# Refining an antibody Fv against a spectrin calponin-homology domain

The target was the calponin-homology domain of human spectrin beta chain, non-erythrocytic 2: AVQKKTFTKWVNSHLARVTCRVGDLYSDLRDGRNLLRLLEVLSGEILPKPTKGRMRIHCLENVDKALQFLKEQKVHLENMGSHDIVDGNHRLTLGLVWTIILRFQ

The starting Fv, numbered sequentially along each chain, was: VH: QVQLVQSGAEVKKPGASVKVSCKASGYTFTRYIMNWMRQAPGQGLEWMGWIMILFDVKTYADKFQGRVTFTLDTSISTAYMELSRLRSDDTAVYYCARSENPAAIYFDYWGQGTLVTVSS VL: DVVMTQSPLSLPVTLGQPASISCRSSQSVTDSDGRSYLHWYLQKPGQSPQLLIYLASKRASGVPDRFSGSGSGTDFTLKISRVEAEDVGVYYCMQDFQSPPTFGQGTKLEIK

Predicted complex (target, then binder):
Amino acid sequence: AVQKKTFTKWVNSHLARVTCRVGDLYSDLRDGRNLLRLLEVLSGEILPKPTKGRMRIHCLENVDKALQFLKEQKVHLENMGSHDIVDGNHRLTLGLVWTIILRFQ
Amino acid sequence: QVQLVQSGAEVKKPGASVKVSCKASGYTFTRYIMNWMRQAPGQGLEWMGWIMILFDVKTYADKFQGRVTFTLDTSISTAYMELSRLRSDDTAVYYCARSENPAAIYFDYWGQGTLVTVSS
Amino acid sequence: DVVMTQSPLSLPVTLGQPASISCRSSQSVTDSDGRSYLHWYLQKPGQSPQLLIYLASKRASGVPDRFSGSGSGTDFTLKISRVEAEDVGVYYCMQDFQSPPTFGQGTKLEIK
């Protein structure tokens, strides 16, 4: 609970710059759109545009774009895949956000 | 080389407090999670809590809530654990240990341990 | 809290022979996607614990390949294919699937 609050605050402090907000960290990262926007804000780079559909395959594509970008930034993503984020896995969602925090802060 | 060096053994009376230090070297202190465990004679290892150093955010095991306090001095890469209102059953070796990621909490490096003896 | 039960509690072994240590949890420590949050430590005489195996089967850096871990759900095993004198000490399993992380009571490995 404390981790979720801390990480949500951090994410939103950066997303505020593009007028975006995450309410529930575990739900609101599942479609990959907020992840892609966060990574654009943090990196200053242009990432692939998110796929607009709501189906699982569209969410997987968007999360995969985010994870691929992180691999290119030399971020080690041990023991996780796009399905973990799309399924809203609490531990792996927190682990991913932690890894992003360490890379970009 | 990663190293966690703890303060020396302490003997305390019931009701006192003890503060154990854990000095880190060989890595970037703020990028890791510091955990505290203890090992009492005749008992196994017991997790006391952790601190996410980057954010100065603490989580205490329920058993120790209200008696344990974790603090930091990041300028000297040192974590502290203070346990108050000591009882004889707090006699144990206290360990600091680091974790890399909150997704899976395992302890890749441990301090050498600090024996705290509580006796009348 | 999740109770971790190790067996045997004492394990005398002849040098060069295999050894096997069991760890059983009171409830599953395996996530729905098959990941097991079960870790093994060795505490050599007079030393602090050291990580051997994490996530049930992954060897920590510097750990010889004679150590292997396996299992899922509630039943886990640490195996040493060929015991060496340096392997003497107390082995602990630990889970971190449910808060708080909890340890087994330990298995003392000794050379006969």
């Amino acid at each position: 609970a404390v981790q979720k609050k801390t990480f949500t605050k951090w994410v939103n402090s950066h997303l505020a710059r593009v007028t975006c907000r995450v309410g529930d960290l575990y739900s609101d990262l599942r479609d990959g759109r907020n992840l892609l926007r966060l990574l654009e804000v943090l990196s200053g780079e242009i990432l692939p545009k998110p796929t607009k559909g709501r189906m699982r395959i569209h969410c997987l594509e968007n999360v995969d774009k985010a994870l691929q970008f992180l691999k290119e930034q030399k971020v080690h993503l041990e023991n996780m895949g796009s399905h973990d984020i799309v399924d809203g896995n609490h531990r792996l969602t927190l682990g991913l956000v932690w890894t992003i925090i360490l890379r970009f802060q | 080389q990663v190293q966690l060096v703890q303060s020396g053994a302490e003997v305390k009376k019931p009701g006192a407090s003890v503060k154990v230090s854990c000095k880190a070297s060989g890595y970037t202190f703020t990028r890791y999670i510091m955990n505290w465990m203890r090992q009492a004679p005749g008992q196994g290892l017991e997790w006391m809590g952790w601190i996410m150093i980057l954010f100065d955010v603490k989580t205490y095991a329920d058993k120790f809530q209200g008696r344990v306090t974790f603090t930091l001095d990041t300028s000297i890469s040192t974590a502290y654990m203070e346990l108050s209102r000591l009882r004889s059953d707090d006699t144990a070796v206290y360990y600091c240990a680091r974790s890399e990621n909150p997704a899976a909490i395992y302890f890749d490096y441990w301090g050498q341990g600090t024996l705290v003896t509580v006796s009348s | 809290d999740v109770v971790m039960t190790q067996s045997p509690l004492s394990l005398p072994v002849t040098l060069g022979q295999p050894a096997s240590i069991s760890c059983r949890s009171s409830q599953s420590v395996t996530d729905s996607d098959g990941r097991s949050y079960l870790h093994w430590y060795l505490q050599k005489p007079g030393q602090s614990p050291q990580l051997l195996i994490y996530l049930a089967s992954k060897r920590a850096s510097g750990v010889p390949d004679r150590f292997s871990g396996s299992g899922s759900g509630t039943d886990f095993t640490l195996k040493i294919s060929r015991v060496e004198a340096e392997d003497v000490g107390v082995y602990y399993c630990m889970q971190d699937f449910q808060s708080p992380p909890t340890f087994g009571q330990g298995t003392k490995l000794e050379i006969k």

All structures and outcomes here were predicted computationally, and none was verified by measurement.

## H:P102I

In the heavy chain's CDR-H3, H:Pro102 rested against Phe7 and Trp98 (unprefixed residues belong to the target). Isoleucine there was computed to be probably unfavorable, so the starting design remained the incumbent. It additionally reached Gln3 and Leu94, but the light chain's L:Arg35 lost its salt bridge to Asp84. The extra bulk may have shifted the Fv.

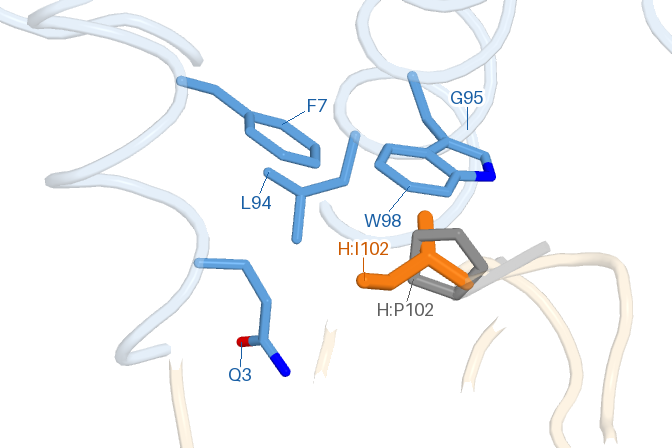
H:P102I is shown with the old side chain gray, the new one orange, and target residues including Gln3, Phe7, Leu94 and Trp98 blue. Only one of the repeated predictions is pictured each time, with dashes for its possible hydrogen bonds; the text follows the consensus of the predictions, so the two can differ.

## H:D56G + H:P102V + L:S99T

Valine replaced the same proline, alongside replacements of H:Asp56 and L:Ser99, neither of which had a steady contact. The computed effect was neutral, and none was kept. Valine reached the same residues as isoleucine, while L:Asp31 lost a hydrogen bond to Asn89, possibly offsetting the added packing.

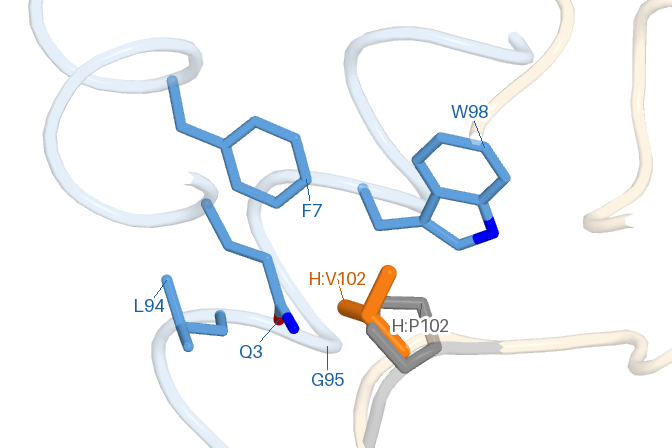
H:P102V is shown beside target Gln3, Phe7, Leu94 and Trp98.

## H:E100T + H:A104V + L:D33N

H:Glu100 made a backbone hydrogen bond to Trp98, H:Ala104 grazed Arg91, and L:Asp33 in CDR-L1 lay near the similarly charged Asp84. Replacing them was computed to make little difference, and the incumbent stood. H:Thr100 preserved the backbone bond, H:Val104 stayed marginal, and L:Asn33 hydrogen-bonded to Asp84. Lost packing on Phe7 and Trp10 may have canceled any gain.

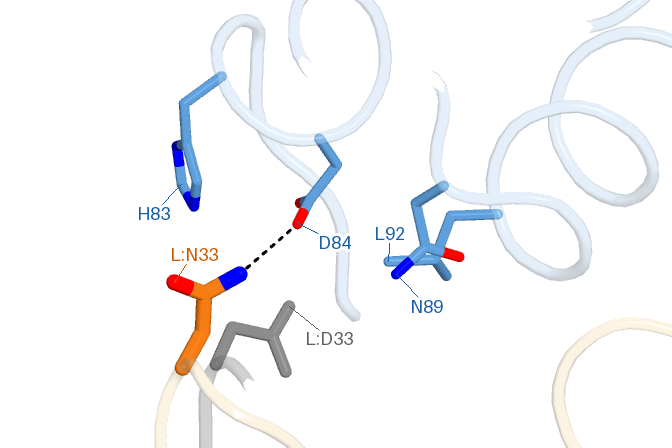
L:D33N is shown with target His83, Asp84 and Asn89.

## L:D33S

The aspartate near Asp84 was next replaced alone, by serine. This was computed to be favorable, and the variant became the incumbent. L:Ser33 hydrogen-bonded to His83, and L:Lys58 gained a salt bridge to Glu78. Relief of repulsion between neighboring carboxylates was the likely cause, a benefit perhaps masked earlier by asparagine's companion replacements.

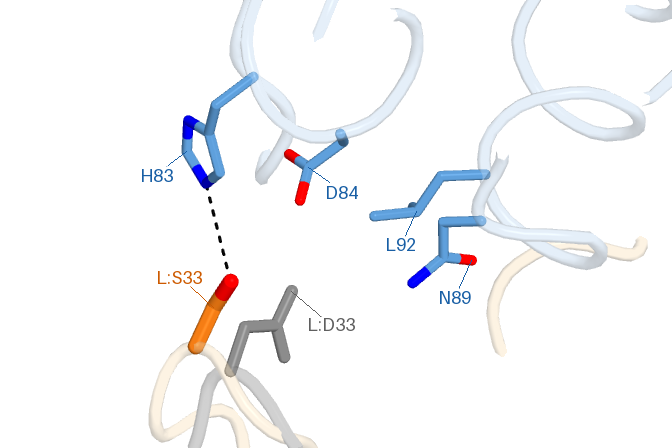
L:D33S is shown with target His83, Asp84 and Asn89.

## H:V57M + H:N101I + L:K58H

H:Val57 touched Val2 and Thr6, H:Asn101 lay against Trp98 and hydrogen-bonded to Thr99, and L:Lys58 paired with Glu78. Their joint replacement was computed to be strongly unfavorable and was discarded. Methionine added contact with Gln3, but isoleucine only brushed Trp98 and lost the hydrogen bond, while histidine gave up the salt bridge. These polar losses plausibly contributed, in unknown shares.

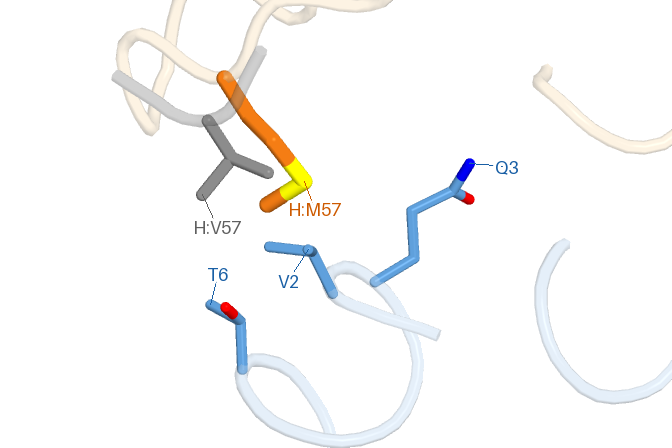
H:V57M is shown beside target Val2, Gln3 and Thr6.

## H:R31I + H:W50S + L:R35H

H:Arg31 touched Leu102 and bonded to its backbone, H:Trp50 met Gln3, and L:Arg35 engaged Asp84 and the Asn79 backbone. The computed outcome was unfavorable, leaving the incumbent in place. Isoleucine kept only the packing, serine lost contact, and histidine touched Leu92 but reduced the Asp84 salt bridge to a hydrogen bond. With the Glu78 bridge also gone, poorer charge pairing was one possible cause.

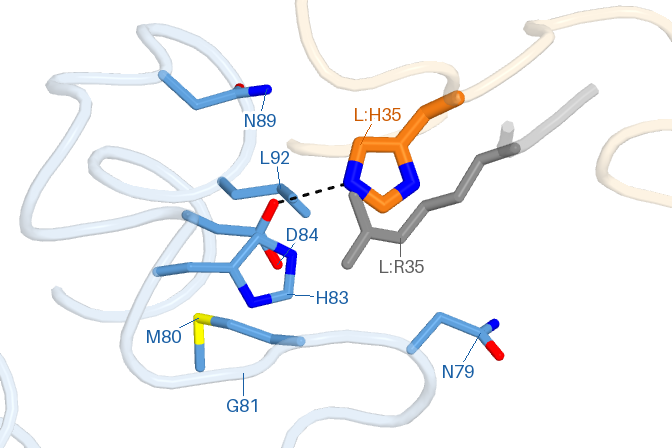
L:R35H is shown among target Asn79, Asp84 and Leu92.

## H:R31S + L:Y54R + L:K58R

This variant replaced H:Arg31, the partner of Leu102, together with framework L:Tyr54 and CDR-L2 L:Lys58, both partners of Glu78. It was computed to be neutral and was not adopted. Both new arginines formed salt bridges with Glu78, and L:Arg58 also bonded to Asn79. Serine lost the Leu102 hydrogen bond, perhaps balancing those gains.

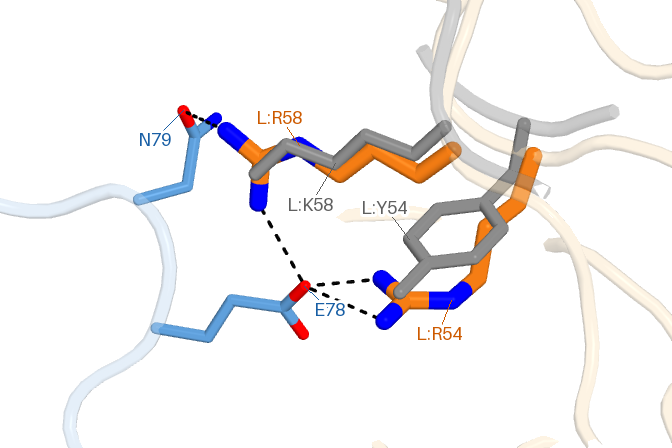
L:Y54R + L:K58R is shown with target Glu78 and Asn79.

## H:A103E + H:A104Q + L:R35N

H:Ala103 bonded through its backbone to Arg91, which H:Ala104 grazed, while L:Arg35 held Asn79 and Asp84. No appreciable change was computed for their replacement, so the incumbent stayed. Glutamate kept the backbone bond, hydrogen-bonded to Gln3 and lay against Arg91, Leu94 and Gly95. Glutamine and asparagine made only glancing contacts. The new CDR-H3 interactions may have compensated for the lost Asp84 bridge.

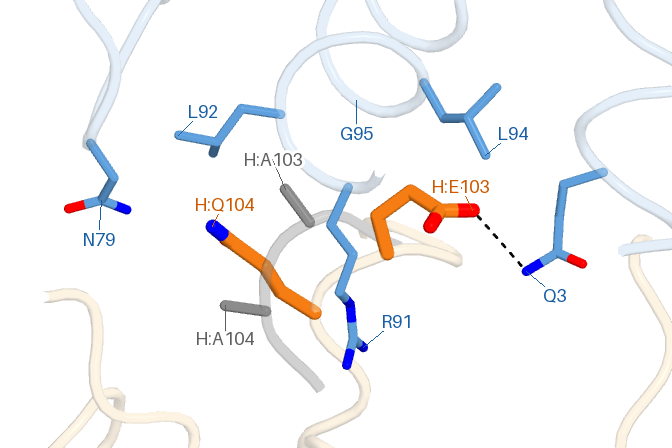
H:A103E + H:A104Q is shown near target Gln3, Asn79, Arg91 and Leu94.

## H:P102V + H:A104V + L:S33R

In the incumbent, H:Pro102 touched Trp98, H:Ala104 skimmed Arg91, and L:Ser33 bonded to His83. Together, the replacements were computed to be favorable, and all were carried forward.

H:Val102 fitted against hydrophobic Phe7, Leu94 and Trp98, whereas H:Val104 remained peripheral. L:Arg33 retained a bond to His83 and formed salt bridges with Asp84 and Asp87, despite the nearby positive Arg56. Packing and charge complementarity may have acted jointly. Each valine had appeared in a neutral variant, but no replacement here was tested alone.

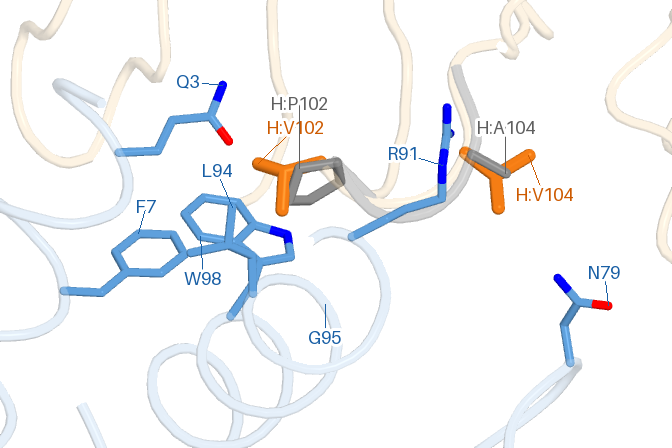
H:P102V + H:A104V is shown with target Phe7, Arg91, Leu94 and Trp98.

## H:F55T + H:E100F + H:N101Q

H:Phe55 in CDR-H2 nestled among Thr6, Phe7, Trp10, Trp98 and Ile101, while H:Glu100 and H:Asn101 contacted Trp98. Computed to be strongly unfavorable, this variant was dropped. H:Phe100 kept the backbone bond and reached Leu102, but H:Thr55 and H:Gln101 scarcely met the target. Threonine was probably too small and polar for the aromatic patch, although both severe setbacks also removed H:Asn101.

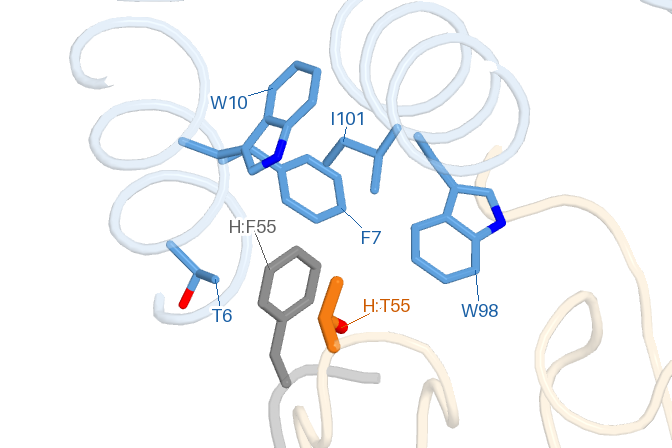
H:F55T is shown among target Thr6, Phe7, Trp10, Trp98 and Ile101.

## H:K58P + L:S32K + L:A56G

H:Lys58, L:Ser32 and L:Ala56 sat in CDRs without lasting target contacts. Replacing them was computed to be slightly favorable, giving a new incumbent. Only L:Lys32 approached the target, brushing Asp87. The contacts did not explain the small gain.

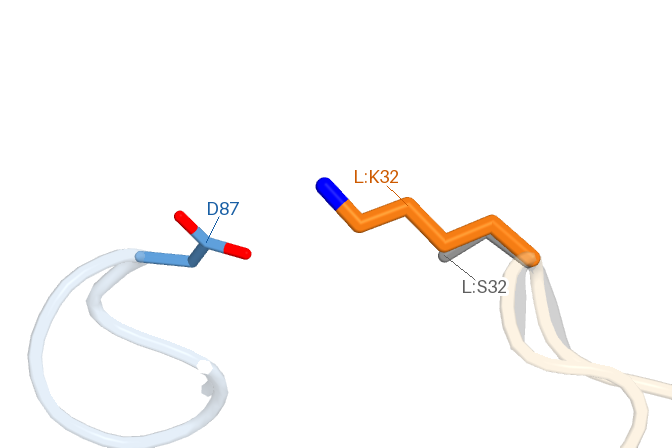
L:S32K is shown near target Asp87.

## L:K32S

The lysine that brushed Asp87 was returned to serine. The computed result was essentially unchanged, and lysine was retained. Serine made no steady contact, suggesting that the lysine alone contributed little.

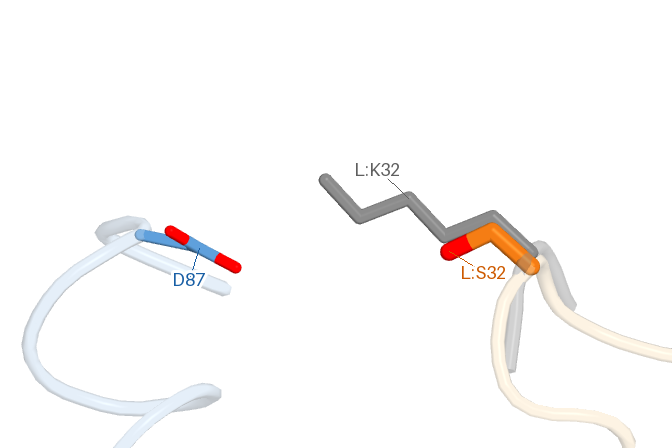
L:K32S is shown near target Asp87.

## H:M52I + L:R33S + L:S99T

H:Met52 in CDR-H2 spanned Gln3, Thr6 and Phe7, L:Arg33 engaged His83, Asp84 and Asp87, and L:Ser99 had no partner. The variant was computed to be comparable to the incumbent, which stayed. Isoleucine touched Gln3 and Trp98, L:Ser33 lacked the salt bridges, and L:Thr99 remained uninvolved. Either those bridges mattered little, or gains such as a restored bond from L:Arg35 to Asn79 compensated.

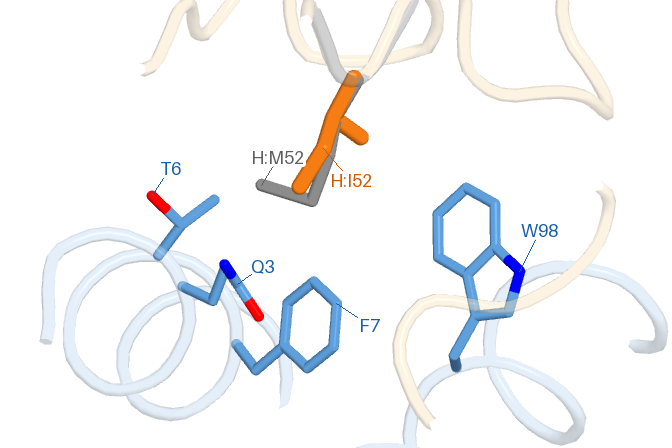
H:M52I is shown beside target Gln3, Thr6, Phe7 and Trp98.

## H:W50L

Leucine replaced H:Trp50, which leaned on Gln3 from CDR-H2. This was computed to be neutral and was not kept. Leucine made no steady contact, but H:Val102 reached Gln3, so the tryptophan's contact appeared dispensable.

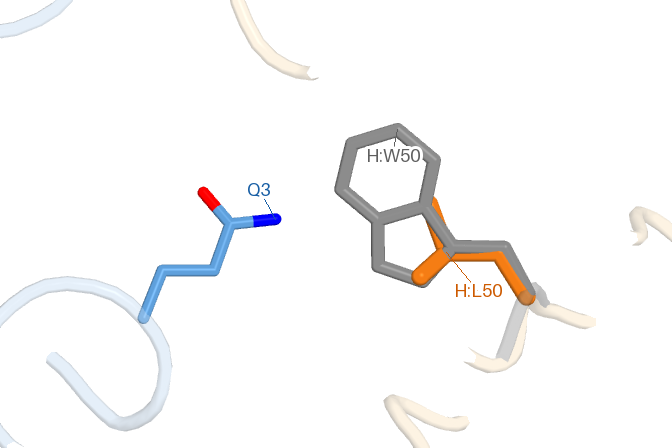
H:W50L is shown beside target Gln3.

## H:M52I + H:V57L + L:R33S

H:Met52, beside Phe7, and the salt-bridging L:Arg33 were replaced again, now with H:Val57, which only skirted Val2 and Thr6. Neither gain nor loss was computed, and the incumbent held. Isoleucine again met Gln3 and Trp98, leucine settled against Val2 and Thr6, and serine bonded to His83. Serine thus seemed an adequate alternative to arginine in this setting.

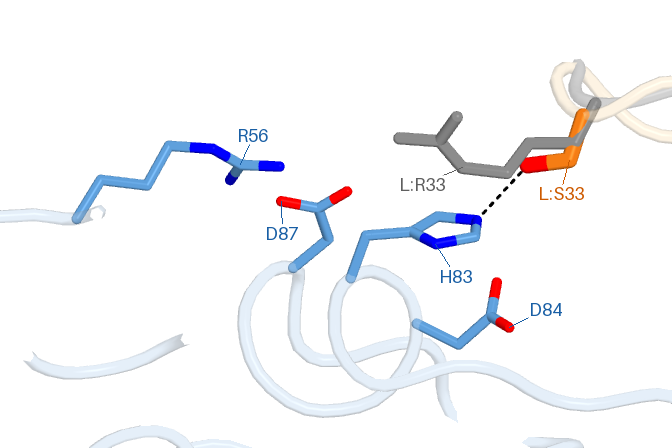
L:R33S is shown with target Arg56, His83, Asp84 and Asp87.

## H:M52I + L:K32S + L:R33N

The same methionine replacement accompanied changes to L:Lys32, near Asp87, and L:Arg33, which bridged Asp84 and Asp87. This combination was computed to be unfavorable and was rejected. Isoleucine touched Gln3 and Trp98, serine made no steady contact, and asparagine only hydrogen-bonded to Asp84. Both H:Ile33 and H:Phe55 lost their packing against Trp98. Because the other replacements had occurred in neutral variants, asparagine or the combination itself was the likely cause.

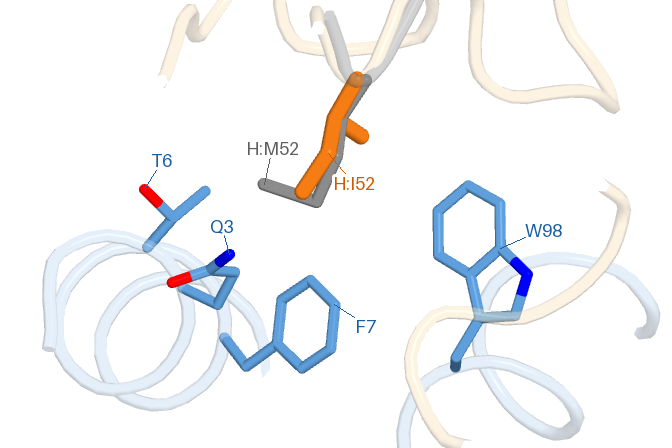
H:M52I is shown with target Gln3, Thr6, Phe7 and Trp98.

## The resulting design

The best design carried H:K58P + H:P102V + H:A104V + L:S32K + L:D33R + L:A56G and was computed to be far more favorable than the start, with a confidently predicted interface.

Its sequence was: VH: QVQLVQSGAEVKKPGASVKVSCKASGYTFTRYIMNWMRQAPGQGLEWMGWIMILFDVPTYADKFQGRVTFTLDTSISTAYMELSRLRSDDTAVYYCARSENVAVIYFDYWGQGTLVTVSS VL: DVVMTQSPLSLPVTLGQPASISCRSSQSVTDKRGRSYLHWYLQKPGQSPQLLIYLGSKRASGVPDRFSGSGSGTDFTLKISRVEAEDVGVYYCMQDFQSPPTFGQGTKLEIK

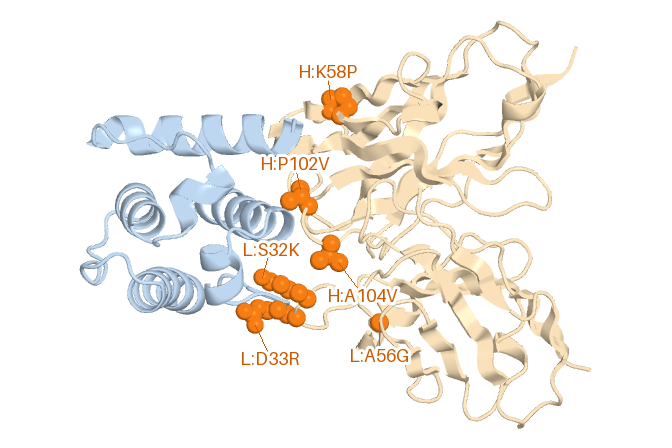
The whole complex is shown with the target pale blue, the binder pale orange, and side chains differing from the start as orange spheres.

The predictions favored hydrophobic coverage of the helical surface around Phe7 and Trp98, with aromatic H:Phe55 and compact H:Val102 accompanied by polar H:Asn101 bonding to Thr99. Arg91 was held by a salt bridge from L:Asp96, packing from L:Tyr37 and backbone hydrogen bonds, although its light-chain partners were never varied. Near Asp84 and Asp87, the favored designs had arginine or serine at L:33 and arginine at L:35.

The predictions argued against aspartate at L:33 and, tentatively, isoleucine at H:102. The heaviest penalties fell on combinations that removed H:Asn101, with or without H:Phe55. Additional contacts alone were no reliable guide to a more favorable design.